A tryptophan on a short helix, followed by a leucine and a lysine, marked the site on cysteine proteinase inhibitor 10 of rice (Oryza sativa subsp. indica) against which a series of antibody Fv variants was ranked. The structures and binding effects, however plausible, were computed and not measured.

Target: DEASPSNAAAPAAPVLVGGRTEIRDVGSNKAVQSLGRFAVAEHNRRLRHGGSGGPADPVPVKLAFARVVEAQKQVVSGVAYYLKVAASARDPRGGAAAGGDRVFDAVVVVKAWLKSKELVSFTPASSTK

Starting design: VH: QVQLQESGPGLVKPSETLSLTCTVSGFTDKNFLGHWVRQAPGKGLEWLGVINSEGKTEYNTPFTSRLTISVDTSKNQFSLKLSSVTAADTAVYYCARESSSNQIHWGQGTLVTVSS VL: EIVLTQSPDFQSVTPKEKVTITCRASQSIIPFLHWYQQKPDQSPKLLIKHAKRLQSGIPSRFSGSGSGTDFTLTINSLEAEDAATYYCQQFLQYPITFGQGTKLEIK

Predicted starting complex, target first:
């Protein structure tokens, strides 16, 4: 079940509309961890189906979700979640590439009015993480 | 597959209310967003507002006092009423629907002319 | 409200040329921007979602790029059927807004 706030409910005048807000205690936040799991699952699904996956997917391998390590949210026409997702590449032996988990940047939009979530982007984290 | 069709009078007199209905077919999902967008002759696209399947709405700022969007899920319709129209409201009016899987479909549009 | 400014407003183009249309947002909208094509007397047609995601059934000569405030729609090797008006649209926040449009005509 999604615990995310709606974009329409916030009448608080002093909050910057469209600003990013850090989500604390990400490791114990079940809703955020569920969004990370969704992001990896949807990434994997798009590789298999090839639909609108464009000519150059920046992460052309299937992944095993480990955890979300950082998260921010932003009230939009919904709520955008900016996740740093730890995940490992899958290979025939089921293990990660050398060095274990890598970090990826995922953007997920949750639209409570529509009861939907959509993976917007999934890319390797930059060298700065 | 999913089809949207706008319907309503094509001619409306100044100061009266413009009323349009979007009828939707070919869908399987219960949750959606219904949008209204208009385009004056020779001009760009202007978003008017949105309604969800539960009736919650958001309107573009210039229209908040004149615009009402409503939904009738039993008839698979959502509707627009724009009160106190002037010649500036002459436009092609489009409905558009975002499904719960985030697919977007547009109606064909209907011209509404505001004239005496 | 977020203002989208397209450039150019109008361009007369020759088939097989590369065409670039830009969209600048008044604030960062990463990457909450769509591109639409509209031919005369037709409804808008979604080409690209989320700045870069080409939609099913859209020819691969179309591509999108950009992030933050500056976005580009590119048509590699223009076809005559691509004569249309192109709009960018943001959905970062309500009200949803469109650019003013870029009209492409064939020379």
């Amino acid at each position: 079940d999604e615990a995310s706030p709606s974009n329409a409910a916030a009448p608080a005048a002093p909050v910057l509309v469209g600003g990013r807000t850090e989500i604390r205690d990400v490791g114990s936040n079940k809703a955020v961890q569920s969004l990370g799991r969704f992001a990896v699952a949807e990434h994997n699904r798009r590789l298999r189906h090839g639909g609108s996956g464009g000519p150059a997917d920046p992460v052309p391998v299937k992944l095993a979700f480990a955890r979300v390590v950082e998260a921010q949210k932003q009230v939009v026409s919904g709520v955008a979640y900016y996740l740093k997702v730890a995940a490992s590449a899958r290979d025939p032996r089921g293990g990660a590439a050398a060095g274990g988990d890598r970090v990826f940047d995922a953007v997920v939009v949750v639209k409570a009015w529509l009861k939907s979530k959509e993976l917007v982007s999934f890319t390797p984290a930059s060298s700065t993480k | 597959q999913v089809q949207l069709q706008e319907s309503g009078p094509g001619l409306v007199k100044p100061s009266e209310t413009l009323s349009l209905t979007c009828t939707v077919s070919g869908f399987t999902d219960k949750n959606f967003l219904g949008h209204w967008v208009r385009q004056a002759p020779g001009k760009g696209l202007e978003w008017l507002g949105v309604i969800n399947s539960e009736g919650k709405t958001e309107y573009n700022t210039p229209f908040t006092s004149r615009l009402t969007i409503s939904v009738d899920t039993s008839k698979n319709q959502f509707s627009l009423k724009l009160s106190s129209v002037t010649a500036a409201d002459t436009a092609v009016y489009y409905c558009a629907r975002e499904s719960s899987s985030n697919q977007i479909h547009w109606g064909q549009g209907t011209l509404v002319t505001v004239s005496s | 409200e977020i203002v989208l400014t397209q450039s150019p407003d109008f361009q007369s183009v020759t088939p097989k040329e590369k065409v670039t249309i830009t969209c600048r947002a008044s604030q960062s909208i990463i990457p909450f921007l769509h591109w639409y094509q509209q031919k005369p007397d037709q409804s808008p047609k979604l080409l690209i979602k989320h700045a870069k995601r080409l939609q099913s059934g859209i020819p691969s000569r179309f591509s999108g790029s950009g992030s933050g405030t500056d976005f580009t729609l590119t048509i590699n090797s223009l076809e005559a059927e691509d004569a249309a008006t192109y709009y960018c649209q943001q959905f970062l926040q309500y009200p949803i807004t469109f650019g003013q449009g870029t009209k492409l005509e064939i020379k």

Numbering ran sequentially along each chain, not by an antibody scheme; residues labelled heavy or light belonged to the binder. Initially, the heavy loops gathered around target Trp113, Leu114 and Lys115, while the light chain covered the target's Val76–Ser77 loop and strand residues Val109, Glu118 and Val120.

Where aspartate stood in place of heavy Asn31 and phenylalanine in place of heavy Leu33, predicted affinity fell sharply. The original CDR-H1 residues had lain against target Trp113, Leu114 and Lys115. The candidate could not be placed reliably on the target, so neither mutation could be singled out, and the start remained the working design.

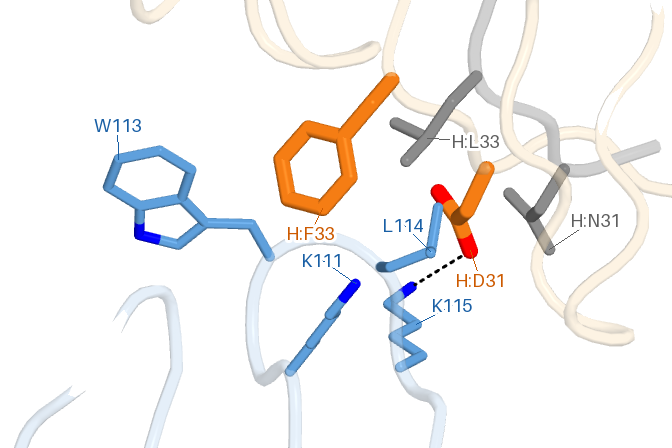
Heavy Asp31 and Phe33 with target Lys111, Trp113, Leu114 and Lys115, showing old side chains in gray, new ones in orange and target residues in blue. These views use one predicted model apiece and draw its polar contacts as dashes; the text goes by what most predictions agree on, which may be fewer bonds.

A candidate with histidine in place of light Leu92 and serine in place of light Tyr94 seemed to hurt predicted binding badly. In CDR-L3, the histidine kept the contacts with target Val76 and Ser77 and added Val17, while the serine's backbone bonded to Ser77. However, the binder shifted, and heavy Leu33 lost target Trp113, which may have contributed. Both mutations were dropped.

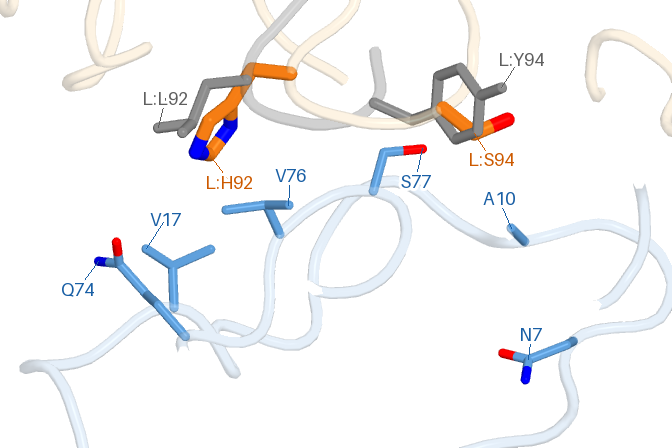
Light His92 and Ser94 with target Val17, Gln74, Val76 and Ser77.

Glutamine in place of heavy Glu54, tyrosine in place of heavy Asn102 and glutamine in place of light Tyr94 put computed binding far below the working design. The glutamate had paired with target Lys115, and the asparagine had hydrogen-bonded to target Ser116. No trustworthy structure emerged to explain the decline, and the candidate was discarded.

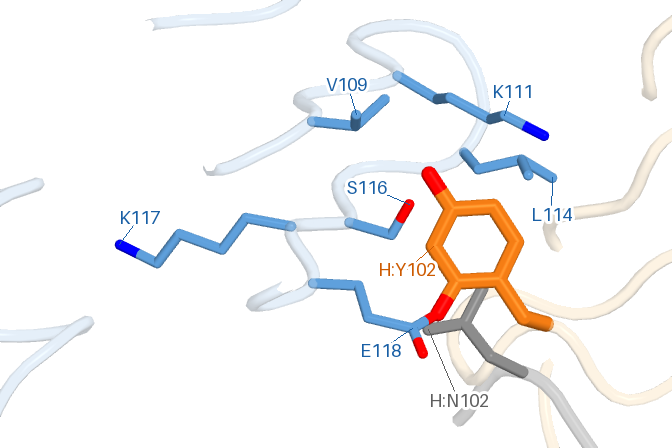
Tyrosine in place of heavy Asn102, with target Lys111, Ser116 and Glu118.

Where glutamate stood in place of heavy Leu33 and phenylalanine in place of light Leu92, predicted affinity climbed. The heavy leucine had offered only nonpolar contact; the glutamate formed a salt bridge with target Lys111 and a hydrogen bond to Trp113. As the binder shifted, the phenylalanine lay against target Gln74 as well as Val76. Either polar pairing or broader packing could have helped, and both mutations entered the working design.

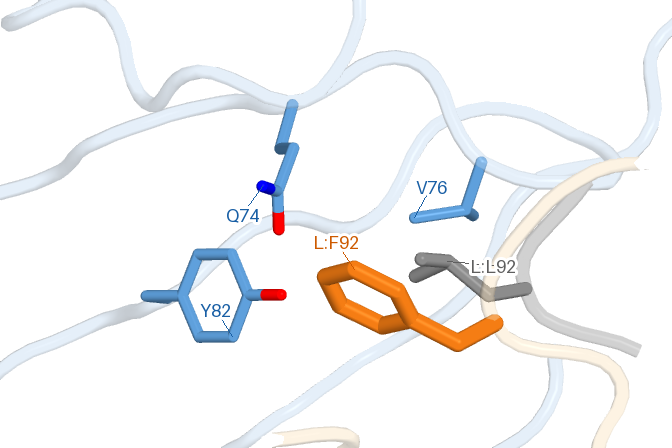
Phenylalanine in place of light Leu92, with target Gln74, Val76 and Tyr82.

Arginine in place of heavy Glu58 seemed to help predicted binding slightly, and was carried forward. The CDR-H2 glutamate had by then no stable partner, and the arginine only grazed target Ala13, Pro14 and Val15. The binder moved again, and heavy Glu33 lost its salt bridge in this model, so the contacts did not explain the gain.

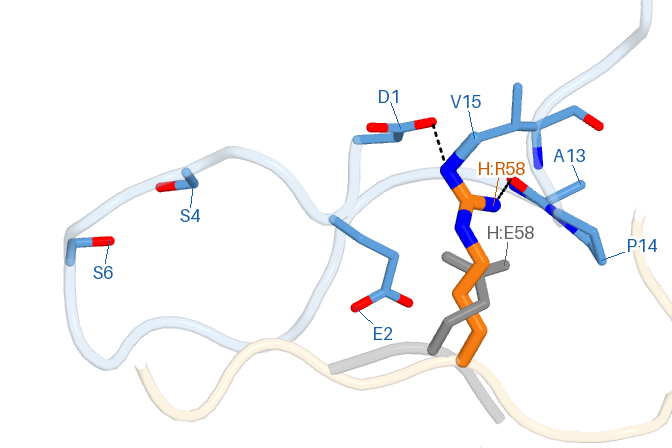
Arginine in place of heavy Glu58, with target Ala13, Pro14 and Val15.

Leucine in place of light Pro31, threonine in place of light Phe91 and tyrosine in place of light Ile96 raised computed binding above the working design. The leucine kept the contact with target Val120, and the threonine kept the backbone hydrogen bond to target Ser77. The tyrosine, unlike the shorter isoleucine, rested on Ser77 and hydrogen-bonded to it. That was a plausible source of the gain, though never isolated, and all three mutations were kept.

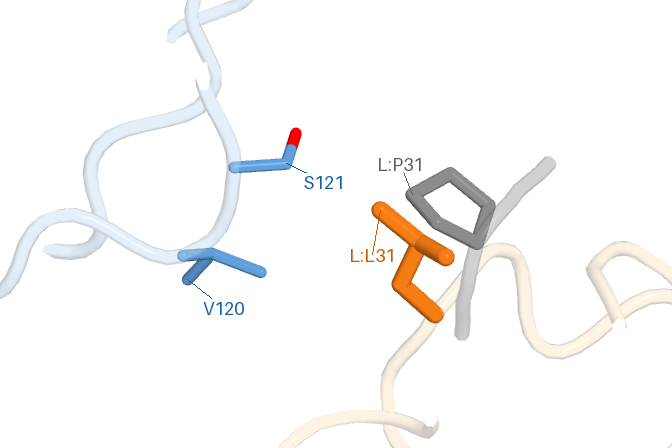
Leucine in place of light Pro31, with target Val120 and Ser121.

Where lysine stood in place of heavy Ser100, predicted affinity was essentially preserved. The CDR-H3 serine had skimmed target Leu114, Lys115 and Ser116, whereas the longer side chain lay against Lys115. Contact between two lysines presumably offered little, and the serine stayed.

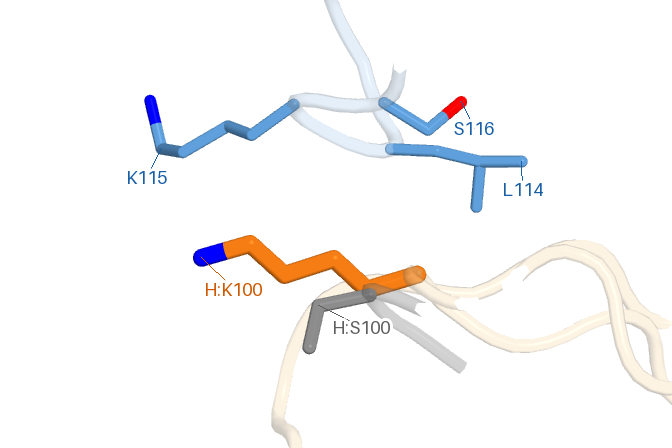
Lysine in place of heavy Ser100, with target Leu114, Lys115 and Ser116.

Valine in place of heavy Ser100, glutamine in place of light Phe32 and tyrosine in place of light Gln93 seemed to hurt predicted binding. The valine met target Ser116, and the tyrosine spread over target Val15, Leu16 and Val17. But the glutamine scarcely reached target Val109, which the phenylalanine had covered, and heavy Glu33 lost its hydrogen bond to target Trp113. These losses perhaps outweighed the additions, and none of the mutations was kept.

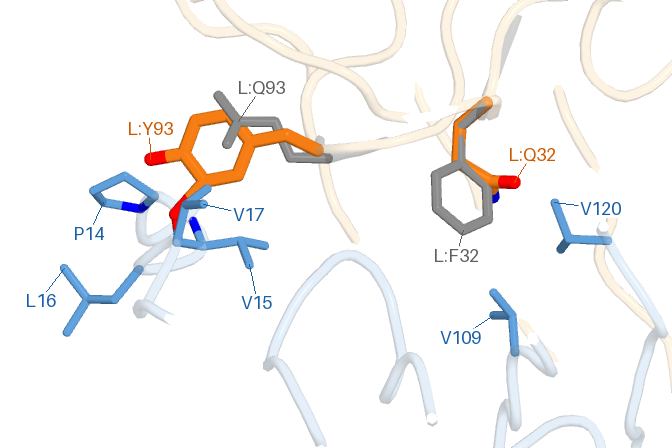
Light Tyr93 and Gln32 with target Val15, Leu16, Val17 and Val109, the old binder superimposed on the new pose.

Threonine in place of heavy Glu98 and aspartate in place of heavy Ser99 left computed binding about level with the working design, which was retained. The glutamate had bridged to target Lys111 but also sat near target Glu118, so removing it may have traded an attraction for relief from repulsion. The aspartate, like the serine, merely brushed target Leu114.

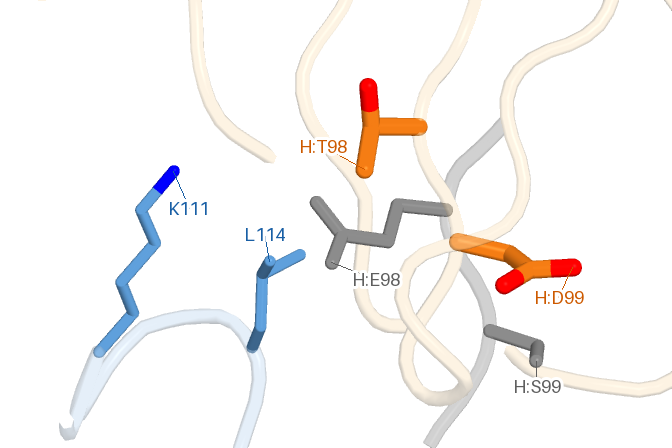
Heavy Thr98 and Asp99 with target Lys111 and Leu114.

Where leucine stood in place of heavy Asn31 and tryptophan in place of both heavy Asn52 and heavy Glu98, predicted affinity hardly moved. The leucine still met target Leu114 and Lys115, and heavy Trp52 still met target Trp113, while heavy Trp98 exchanged the salt bridge for glancing contact. Added bulk brought no evident advantage and was not adopted.

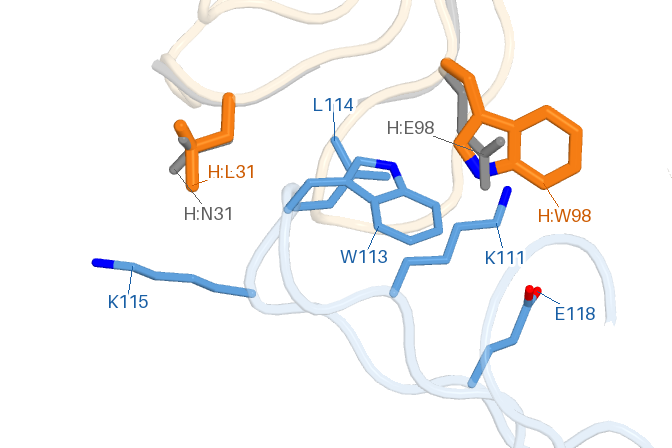
Heavy Leu31 and Trp98 with target Lys111, Leu114, Lys115 and Glu118, the old binder superimposed on the new pose.

Valine in place of heavy Glu98 and methionine in place of light His50 seemed neutral for predicted binding. The valine gave up target Lys111, and the CDR-L2 methionine kept target Val120 but not Glu118. A salt bridge from heavy Glu54 to target Lys115 may have compensated. The working design was unchanged.

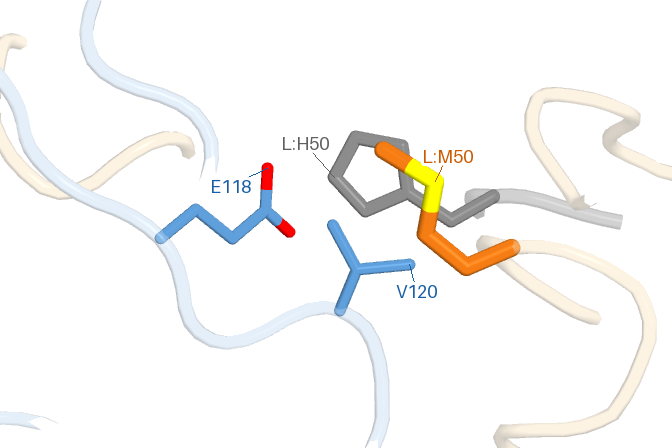
Methionine in place of light His50, with target Glu118 and Val120.

Methionine in place of heavy Phe32, threonine in place of light Leu31 and leucine in place of light Thr91 left computed binding roughly flat. The methionine remained peripheral, while the light chain loosened on target Val120 and lost hydrogen bonds to Ser77. Light Arg53 also lost its salt bridge to target Glu118. The contacts did not account for this tolerance, and the candidate was set aside.

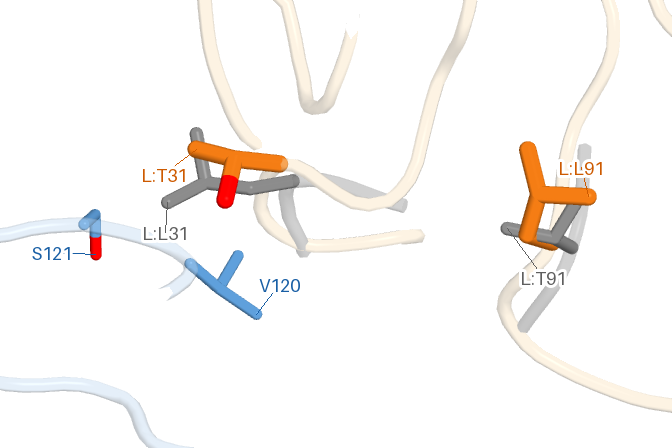
Light Thr31 and Leu91 with target Val120 and Ser121.

Where methionine stood in place of heavy Glu98 and glutamate in place of light Lys49, predicted affinity slipped. The framework lysine had paired with target Glu118; its replacement set two negative charges together, and light Arg53 lost its own bridge there. Because other candidates had tolerated losing heavy Glu98, the charge reversal was the likelier cause, although the methionine also forfeited target Lys111. Neither mutation was kept.

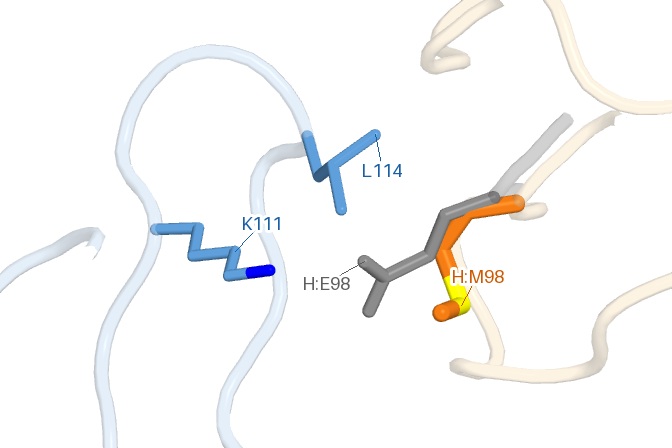
Methionine in place of heavy Glu98, with target Lys111 and Leu114.

Tryptophan in place of heavy Phe32 seemed to make little difference to predicted binding, and was not adopted. Either ring only grazed target Leu114, suggesting that this CDR-H1 position contributed little directly.

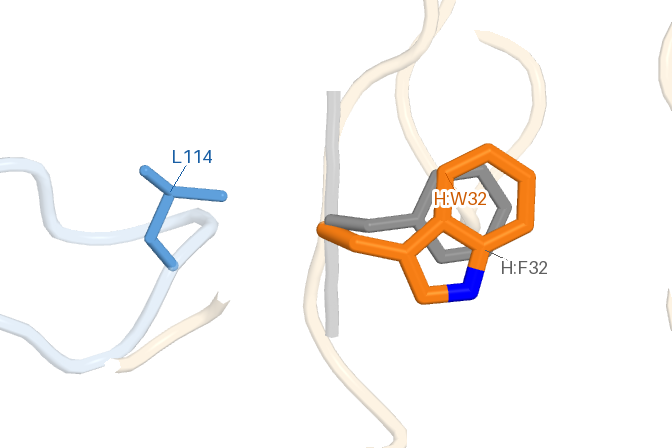
Tryptophan in place of heavy Phe32, with target Leu114, the old binder superimposed on the new pose.

The best design overall was the sixth candidate, carrying heavy Glu33 and Arg58 with light Leu31, Thr91, Phe92 and Tyr96. Its predicted binding was far better than the start's, and its confidently modelled interface included the salt bridge from heavy Glu33 to target Lys111.

Final design: VH: QVQLQESGPGLVKPSETLSLTCTVSGFTDKNFEGHWVRQAPGKGLEWLGVINSEGKTRYNTPFTSRLTISVDTSKNQFSLKLSSVTAADTAVYYCARESSSNQIHWGQGTLVTVSS VL: EIVLTQSPDFQSVTPKEKVTITCRASQSIILFLHWYQQKPDQSPKLLIKHAKRLQSGIPSRFSGSGSGTDFTLTINSLEAEDAATYYCQQTFQYPYTFGQGTKLEIK

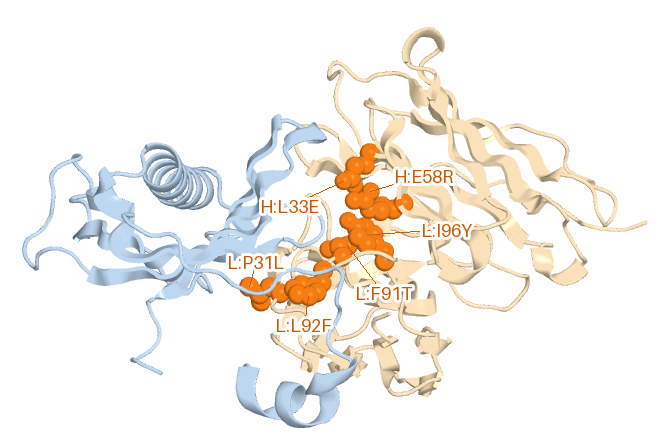
The whole final complex, with the target pale blue, the binder pale orange and side chains differing from the start as orange spheres.

The predictions favored a binder that matched several neighboring patches, although most mutations were judged only in combination. At target Lys111 and Trp113, they favored a carboxylate at heavy position 33, able to engage both. Around target Val76 and Ser77, they favored an aromatic ring at light 92, a hydrogen-bonding tyrosine at light 96 and backbone bonds from light 91 and 92. Along the target's strands, they favored a nonpolar ring at light 32 over Val109 and a positive charge at light 49 beside Glu118. Heavy positions 32 and 98 tolerated varied side chains without benefit. The changes to avoid, each part of a combination with weaker predicted binding, included a bulky ring at heavy 33 or 102, a polar replacement for light Phe32 and an acidic residue at light 49 facing target Glu118.